# A minibinder for a GAF domain-containing protein from Oikopleura dioica

The surface this binder covers is mostly helical, with alanines and other aliphatic side chains lying beside acidic residues and an arginine. It belongs to a GAF domain-containing protein from Oikopleura dioica, and the 94-residue minibinder meets it with its second and third helices. All structures and binding effects here are computed, not measured.

Target: MNRSEFYKALVADFVALVGDSSDVISNTANLSSLLFTRLRAEYGESATNWAGFYFRSSPTELKLGPFCGEPACQLLRFNKGVCGAAARDKKTLLVKDVHAFPGHVACDERSNSELVVPLFFKPAGKDPIVIAVLDMDSPKIGGFSECDQEHCEKLVQILQEKCDFQRLLNYYSLDYNSL

Starting binder: SEILAIAEQSDRVFSRYLPRDRMTEAQRNISVVAERLVREMREAGRARGEFRRAVARAAGTARTVIVALQQSGLSDKDPAVQEAKAAYDLLKSQ

The predicted pose of the binder on its target:
């Protein structure tokens, strides 16, 4: 299956699984499972070794959320690593080779490429803040391309429209105005 | 083949037991995936190459249909849930 057709099907699956749910934990957990299991089923186990979320837990930190793969770092800072950079700079990072990325933090030595997509919380009439990141790792150099980026950004948009991110802020005792 | 036979059974069951005339947005979203499951099973049953990948793809889709139907409030006794489970079990047995 070509990569674009694969992702169009995966988006349809995710929309069906979300239904009317606004639950951040459930929706991010199911998306992690879809990405991890479906990429590996279609393209082999080297398609990805990790797919999951980090949630904003402070003005400068991310904490481990739902994921599939081997155990990972529980705390990431905005000043280090691909996830930190994506959150700090508020943009998707498509990294063909993590060893060439300045300040890379290796939570799993088997990861050679990475795609990180920030999620925004945007209350009505207010500026968006980064509330989470989607992080995907591959053991291949160049394991992700612009096709993966484009469709993962669409998946993140669905989360942004459906999920109650105010509850996530409350869980970490965060104030929107401090972010 | 057994996969082609269950594909046609699933098409009949999903057409009958998913509410067509008053679909909510959630039901339409499930119906899209259920229709793709039927097509993927037909493709797997006619496979000329890459049979294992075609079966794995259909099995994943069947898993989504099962979970989404249950989440929409259908019980395990509902014919649509039972059919999706039967399709999943057959695909996994390949």

From helix 2, the binder's N29, V33 and R36 face the target between A9 and V15. Helix 3 runs from the target's M1 and E42, past R38, to A16, L17 and V18. Each variant is made from the current lead, initially the starting binder, and compared with it.

## 1. R36→F

With R36→F, predicted affinity worsens sharply. The helix 2 arginine forms a salt bridge with target D13, packs against target A9 and hydrogen-bonds to its backbone. Phenylalanine can supply neither polar interaction, which may be why the variant has no reliable docked position.

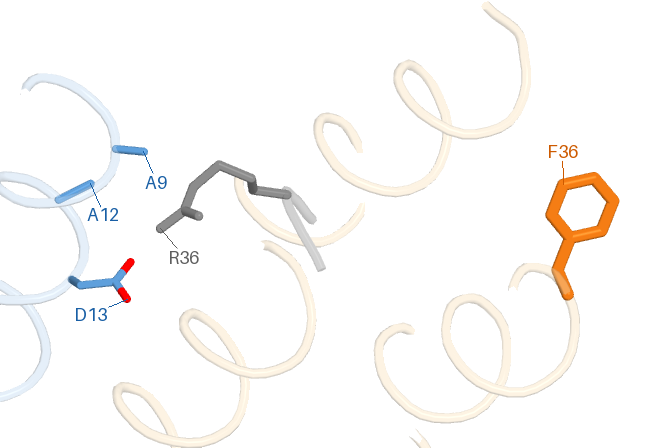
R36→F laid onto the earlier pose near target A9, A12 and D13, with the old side chain gray, the new one orange and target residues blue. Only one of the repeated predictions is pictured each time, with dashes for its possible hydrogen bonds; some don't hold up in repeat predictions, and the text doesn't count them.

## 2. M41→L

Compared with the current lead, M41→L produces tighter predicted binding. Neither side chain keeps contact with the target, so the interface offers no explanation. Leucine may suit the packing of helix 2 better. The mutation is carried forward.

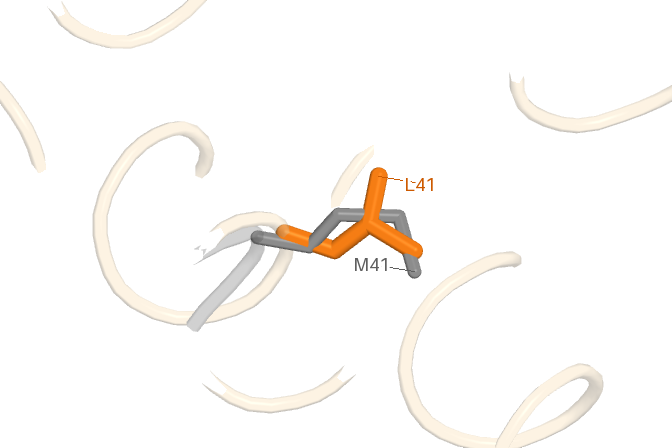
M41→L, with no target residue close enough to draw.

## 3. R36→H and R53→A

R36→H with R53→A leaves a much weaker binder in the prediction. Histidine only grazes target A12, giving up the arginine's bonds to A9 and D13. On helix 3, alanine loses R53's packing on target E42 and its hydrogen bond to that backbone. Either loss could contribute.

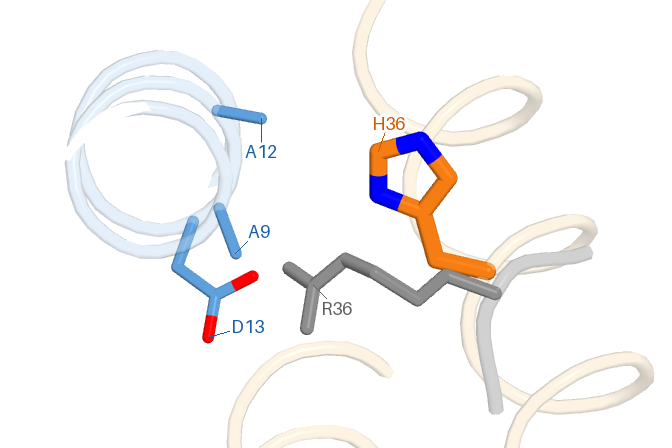
R36→H near target A9, A12 and D13.

## 4. G60→E

Once G60→E is made, the modelled interaction is badly undermined. The helix 3 backbone still hydrogen-bonds to target R38, and glutamate adds packing and a salt bridge with it. These apparent gains do not explain the result; perhaps the helix approaches too closely here to fit a side chain comfortably.

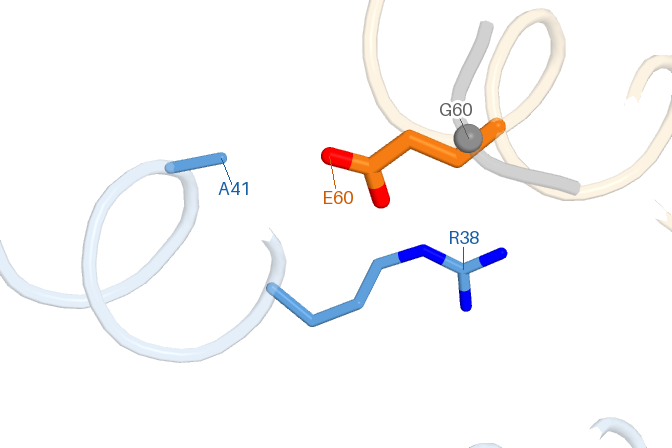
G60→E near target R38 and A41.

## 5. R57→N

R57→N comes out as strongly affinity-reducing in the calculation. This helix 3 arginine packs on target M1 and forms a salt bridge with E42. The shorter, neutral asparagine manages just a hydrogen bond to E42, suggesting that reach and charge are both useful.

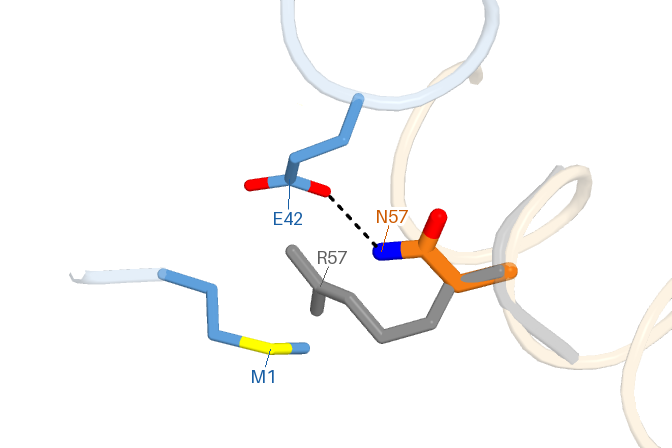
R57→N near target M1 and E42.

## 6. I30→W and A68→V

With I30→W and A68→V, expected affinity falls steeply. In the current lead, I30 on helix 2 brushes target A16 and A68 on helix 3 packs against it. The variant has no dependable pose. Added bulk around A16 may hold the surfaces apart, though either mutation could be responsible.

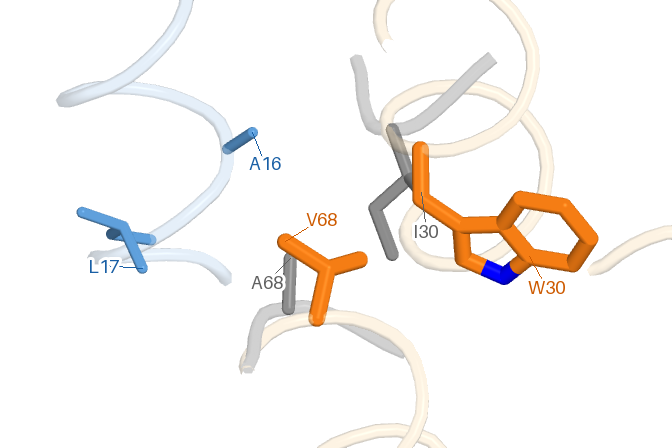
A68→V and I30→W near target A16 and L17.

## 7. V33→A and G60→R

Against the current lead, V33→A with G60→R gives far looser predicted binding. No convincing complex emerges. Alanine trims the helix 2 side chain that packs on target A12 and D13, while arginine brings bulk and like charge toward target R38. Both are plausible liabilities.

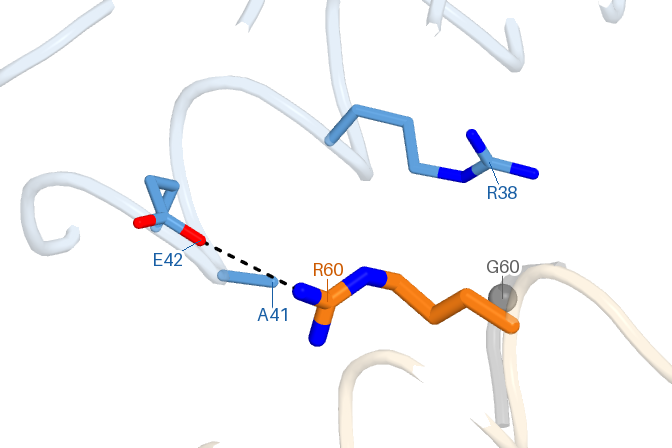
G60→R near target R38, A41 and E42.

## 8. Q27→A

Q27→A leaves the binder much weaker by prediction. The variant cannot be placed with confidence, although Q27 on helix 2 has no persistent target contact to lose. The contacts do not explain this; the glutamine may support the binder's own structure.

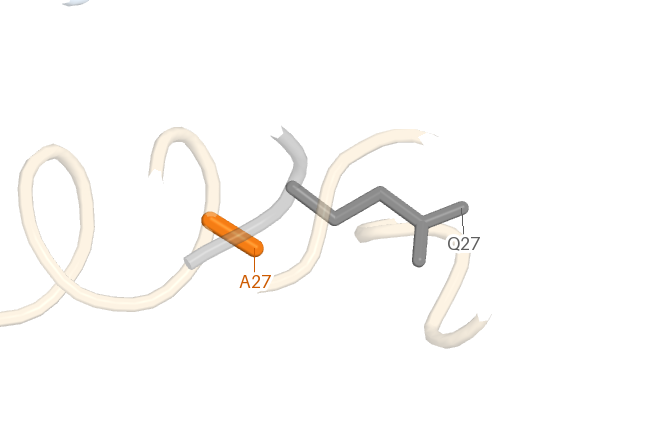
Q27→A laid onto the earlier pose, with no target residue close enough to draw.

## 9. G60→P

Once G60→P is made, the predicted interaction weakens. Proline keeps the backbone hydrogen bond to target R38 and packs against it, but binder R53 stops packing on target E42. Proline may distort helix 3, and like glutamate it puts a side chain where space seems scarce.

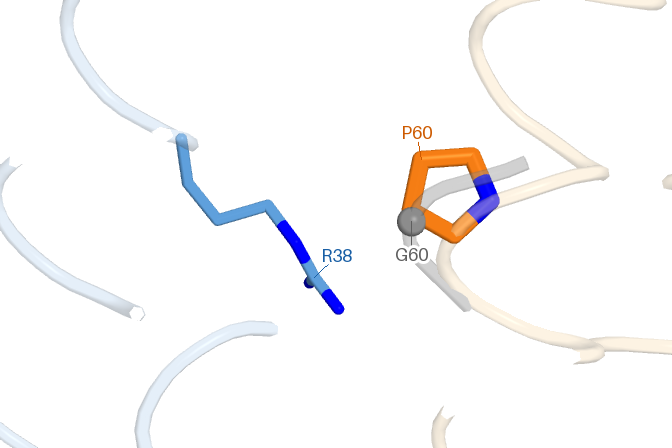
G60→P beside target R38.

## 10. R36→Y and R53→L

R36→Y with R53→L is computed to reduce affinity greatly. Tyrosine packs on target A9 and A12, and leucine on target E42, but the D13 salt bridge and the hydrogen bonds to the A9 and E42 backbones disappear. Packing alone seems a poor substitute for this polar chemistry.

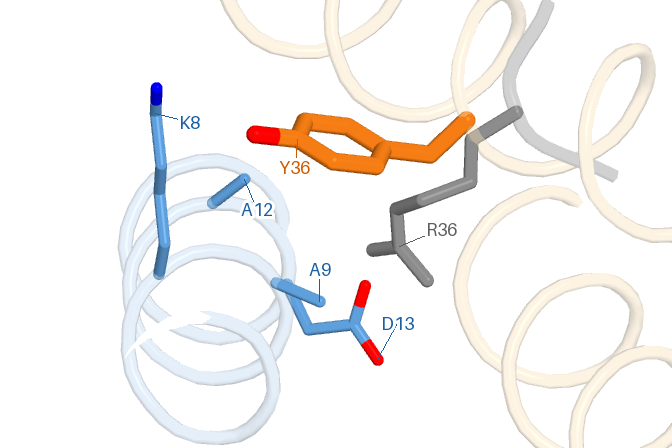
R36→Y near target K8, A9, A12 and D13.

## 11. N29→M

With N29→M, predicted affinity worsens. Asparagine on helix 2 packs against target V15, and methionine extends that contact to A12 and A16. Its wider hydrophobic footprint does not account for the loss, though fixing a long, flexible side chain in place may carry a cost.

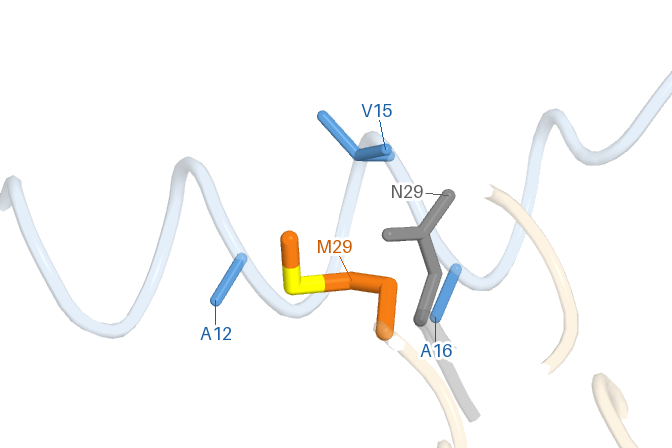
N29→M near target A12, V15 and A16.

## 12. V33→S and R53→Q

Relative to the current lead, V33→S with R53→Q produces much looser modelled binding. Glutamine preserves the arginine's contacts with target E42. Serine trades packing on target A12 and D13 for a hydrogen bond to D13, while binder T64 loses its own bond to that aspartate. Suspicion therefore falls on the serine.

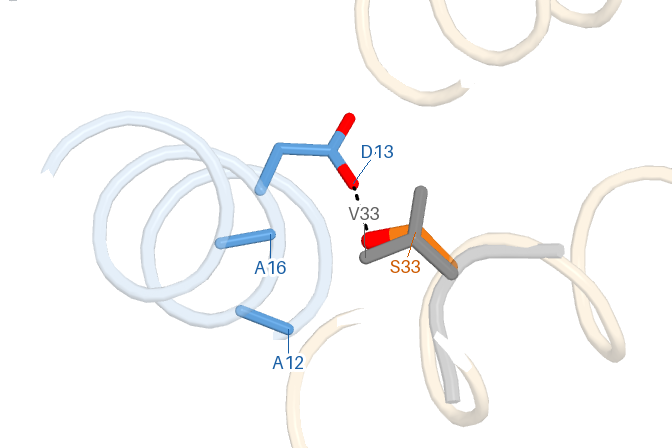
V33→S near target A12, D13 and A16.

## 13. A26→S and R53→Q

A26→S with R53→Q leaves a binder predicted to be about equally good. On helix 2, alanine skims target D20, and serine skims G19 as well. Glutamine retains the packing and backbone bond at target E42 and also hydrogen-bonds to its side chain. This suggests that binder position 53 can do without a charge, and that V33→S was the likelier problem before. Neither mutation is kept.

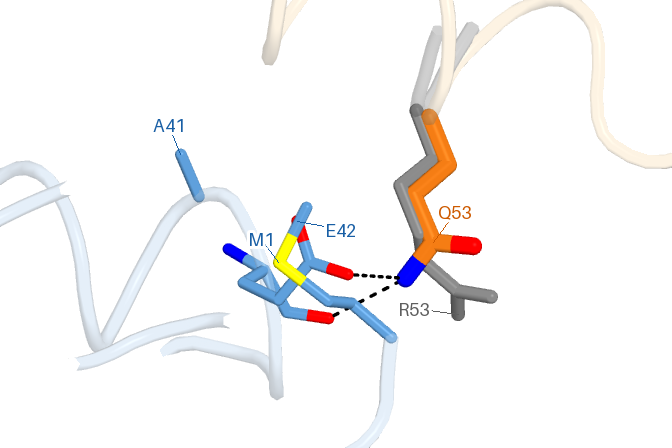
R53→Q near target M1, A41 and E42.

## 14. R36→Q and Q71→M

Once R36→Q and Q71→M are made, the predicted interaction is severely undermined. The binder adopts a different pose, with residue 36 out of steady contact. Q71 on helix 3 normally hydrogen-bonds to the backbone of target L17 and V18; methionine instead lies against target I25, R167, L168 and Y171. Removing polar anchors from both helices probably lets the binder slip.

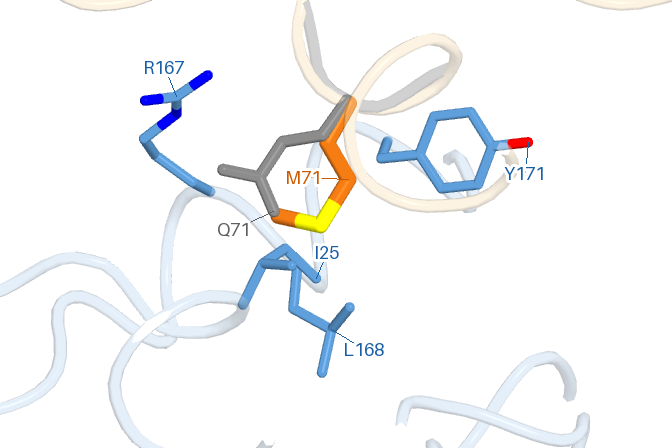
Q71→M near target I25, R167, L168 and Y171, with the old binder laid onto the new pose.

## 15. A54→K and D76→P

A54→K with D76→P is predicted to enhance affinity. Neither position engages the target consistently, before or after, so any benefit is presumably indirect. Proline may stiffen its loop, and lysine on helix 3 adds positive charge against an acidic target, but their effects cannot be separated. Both join the current lead.

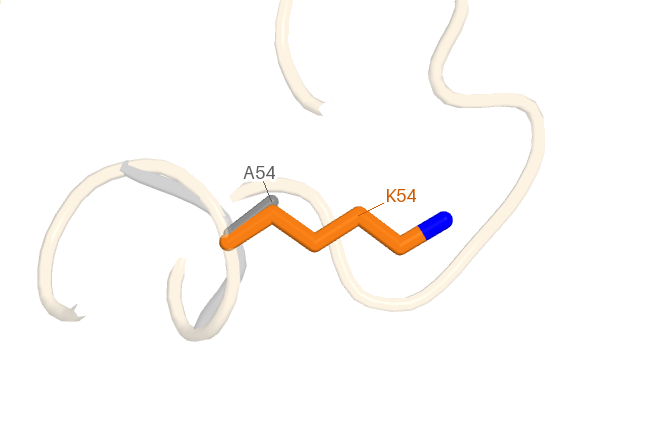
A54→K, with no target residue close enough to draw.

## 16. V33→D

With V33→D, computed affinity drops sharply. No trustworthy pose remains. Valine packs on target A12 and D13, whereas aspartate would set a negative charge beside D13. Together with the alanine and serine variants, this points to a need for nonpolar packing here.

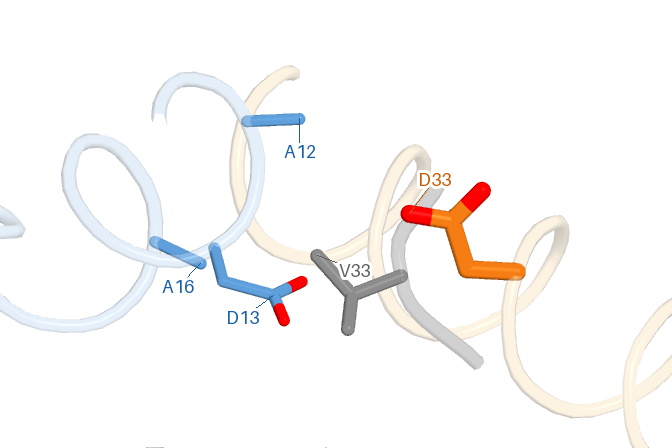
V33→D near target A12, D13 and A16.

## 17. L18→F and A26→R

Compared with the current lead, L18→F with A26→R produces tighter predicted binding. Binder residue 18 lies in a loop and makes no lasting target contact in either form. Where alanine scarcely reaches target D20, arginine packs against it and forms a salt bridge. That is an attractive explanation, but phenylalanine may contribute too. Both are carried forward.

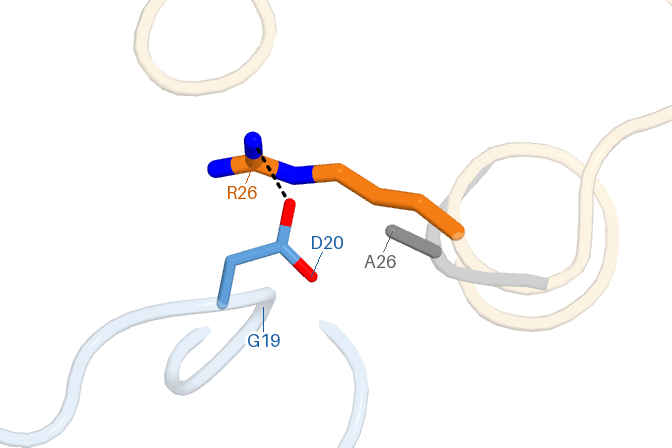
A26→R near target G19 and D20.

## 18. T61→W

T61→W leaves a far weaker binder in the model. Threonine on helix 3 lightly touches target D13 and R38. Tryptophan packs on target A9, but binder R36 loses its bonds to A9 and D13, and binder V33 its packing on D13. The large ring appears to crowd out its neighbours.

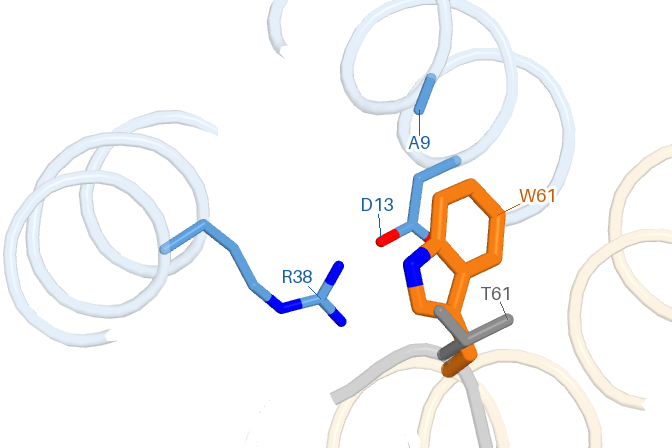
T61→W near target A9, D13 and R38.

## The final design

The best design is variant 17, which carries L18→F, A26→R, M41→L, A54→K and D76→P. It has a confidently modelled interface and is predicted to bind far better than the start.

Final binder: SEILAIAEQSDRVFSRYFPRDRMTERQRNISVVAERLVRELREAGRARGEFRRKVARAAGTARTVIVALQQSGLSPKDPAVQEAKAAYDLLKSQ

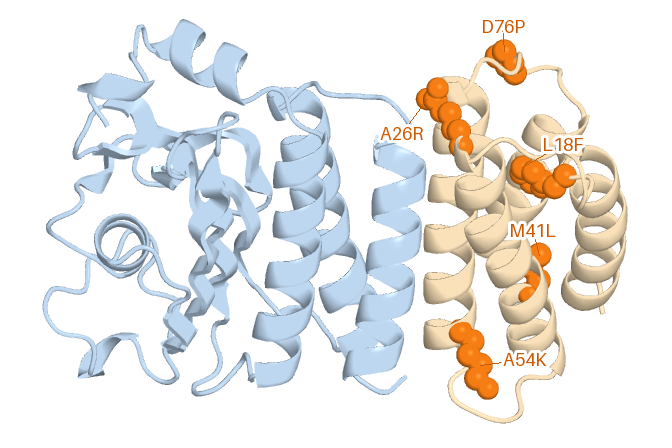
The final complex, with the target pale blue, the binder pale orange and side chains that differ from the start as orange spheres.

## What this target wants

The predictions favor arginines facing the target's acidic residues: binder R36 at D13, R57 at E42 and, less certainly, R26 at D20. Every variant replacing R36 fares much worse, even though that arginine sits near the like charge of target R38 in the final model. Binder position 53 appears to accept arginine or glutamine against E42.

Between these charges, the models favor a compact fit. Binder V33 supplies nonpolar packing on target A12 and D13, N29 rests on V15, and G60 hydrogen-bonds through its backbone to R38. Binder T64, V67 and A68 cover target D13, L17 and A16, while Q71 bonds to the L17 backbone; none of these four is tested alone.

The predictions argue against bulk at binder positions 60 and 61, possibly also 30 or 68, and against negative charge at 33. Extra contacts do not guarantee a gain, and residues off the interface deserve attention too: the models favor leucine at binder position 41 and keeping Q27.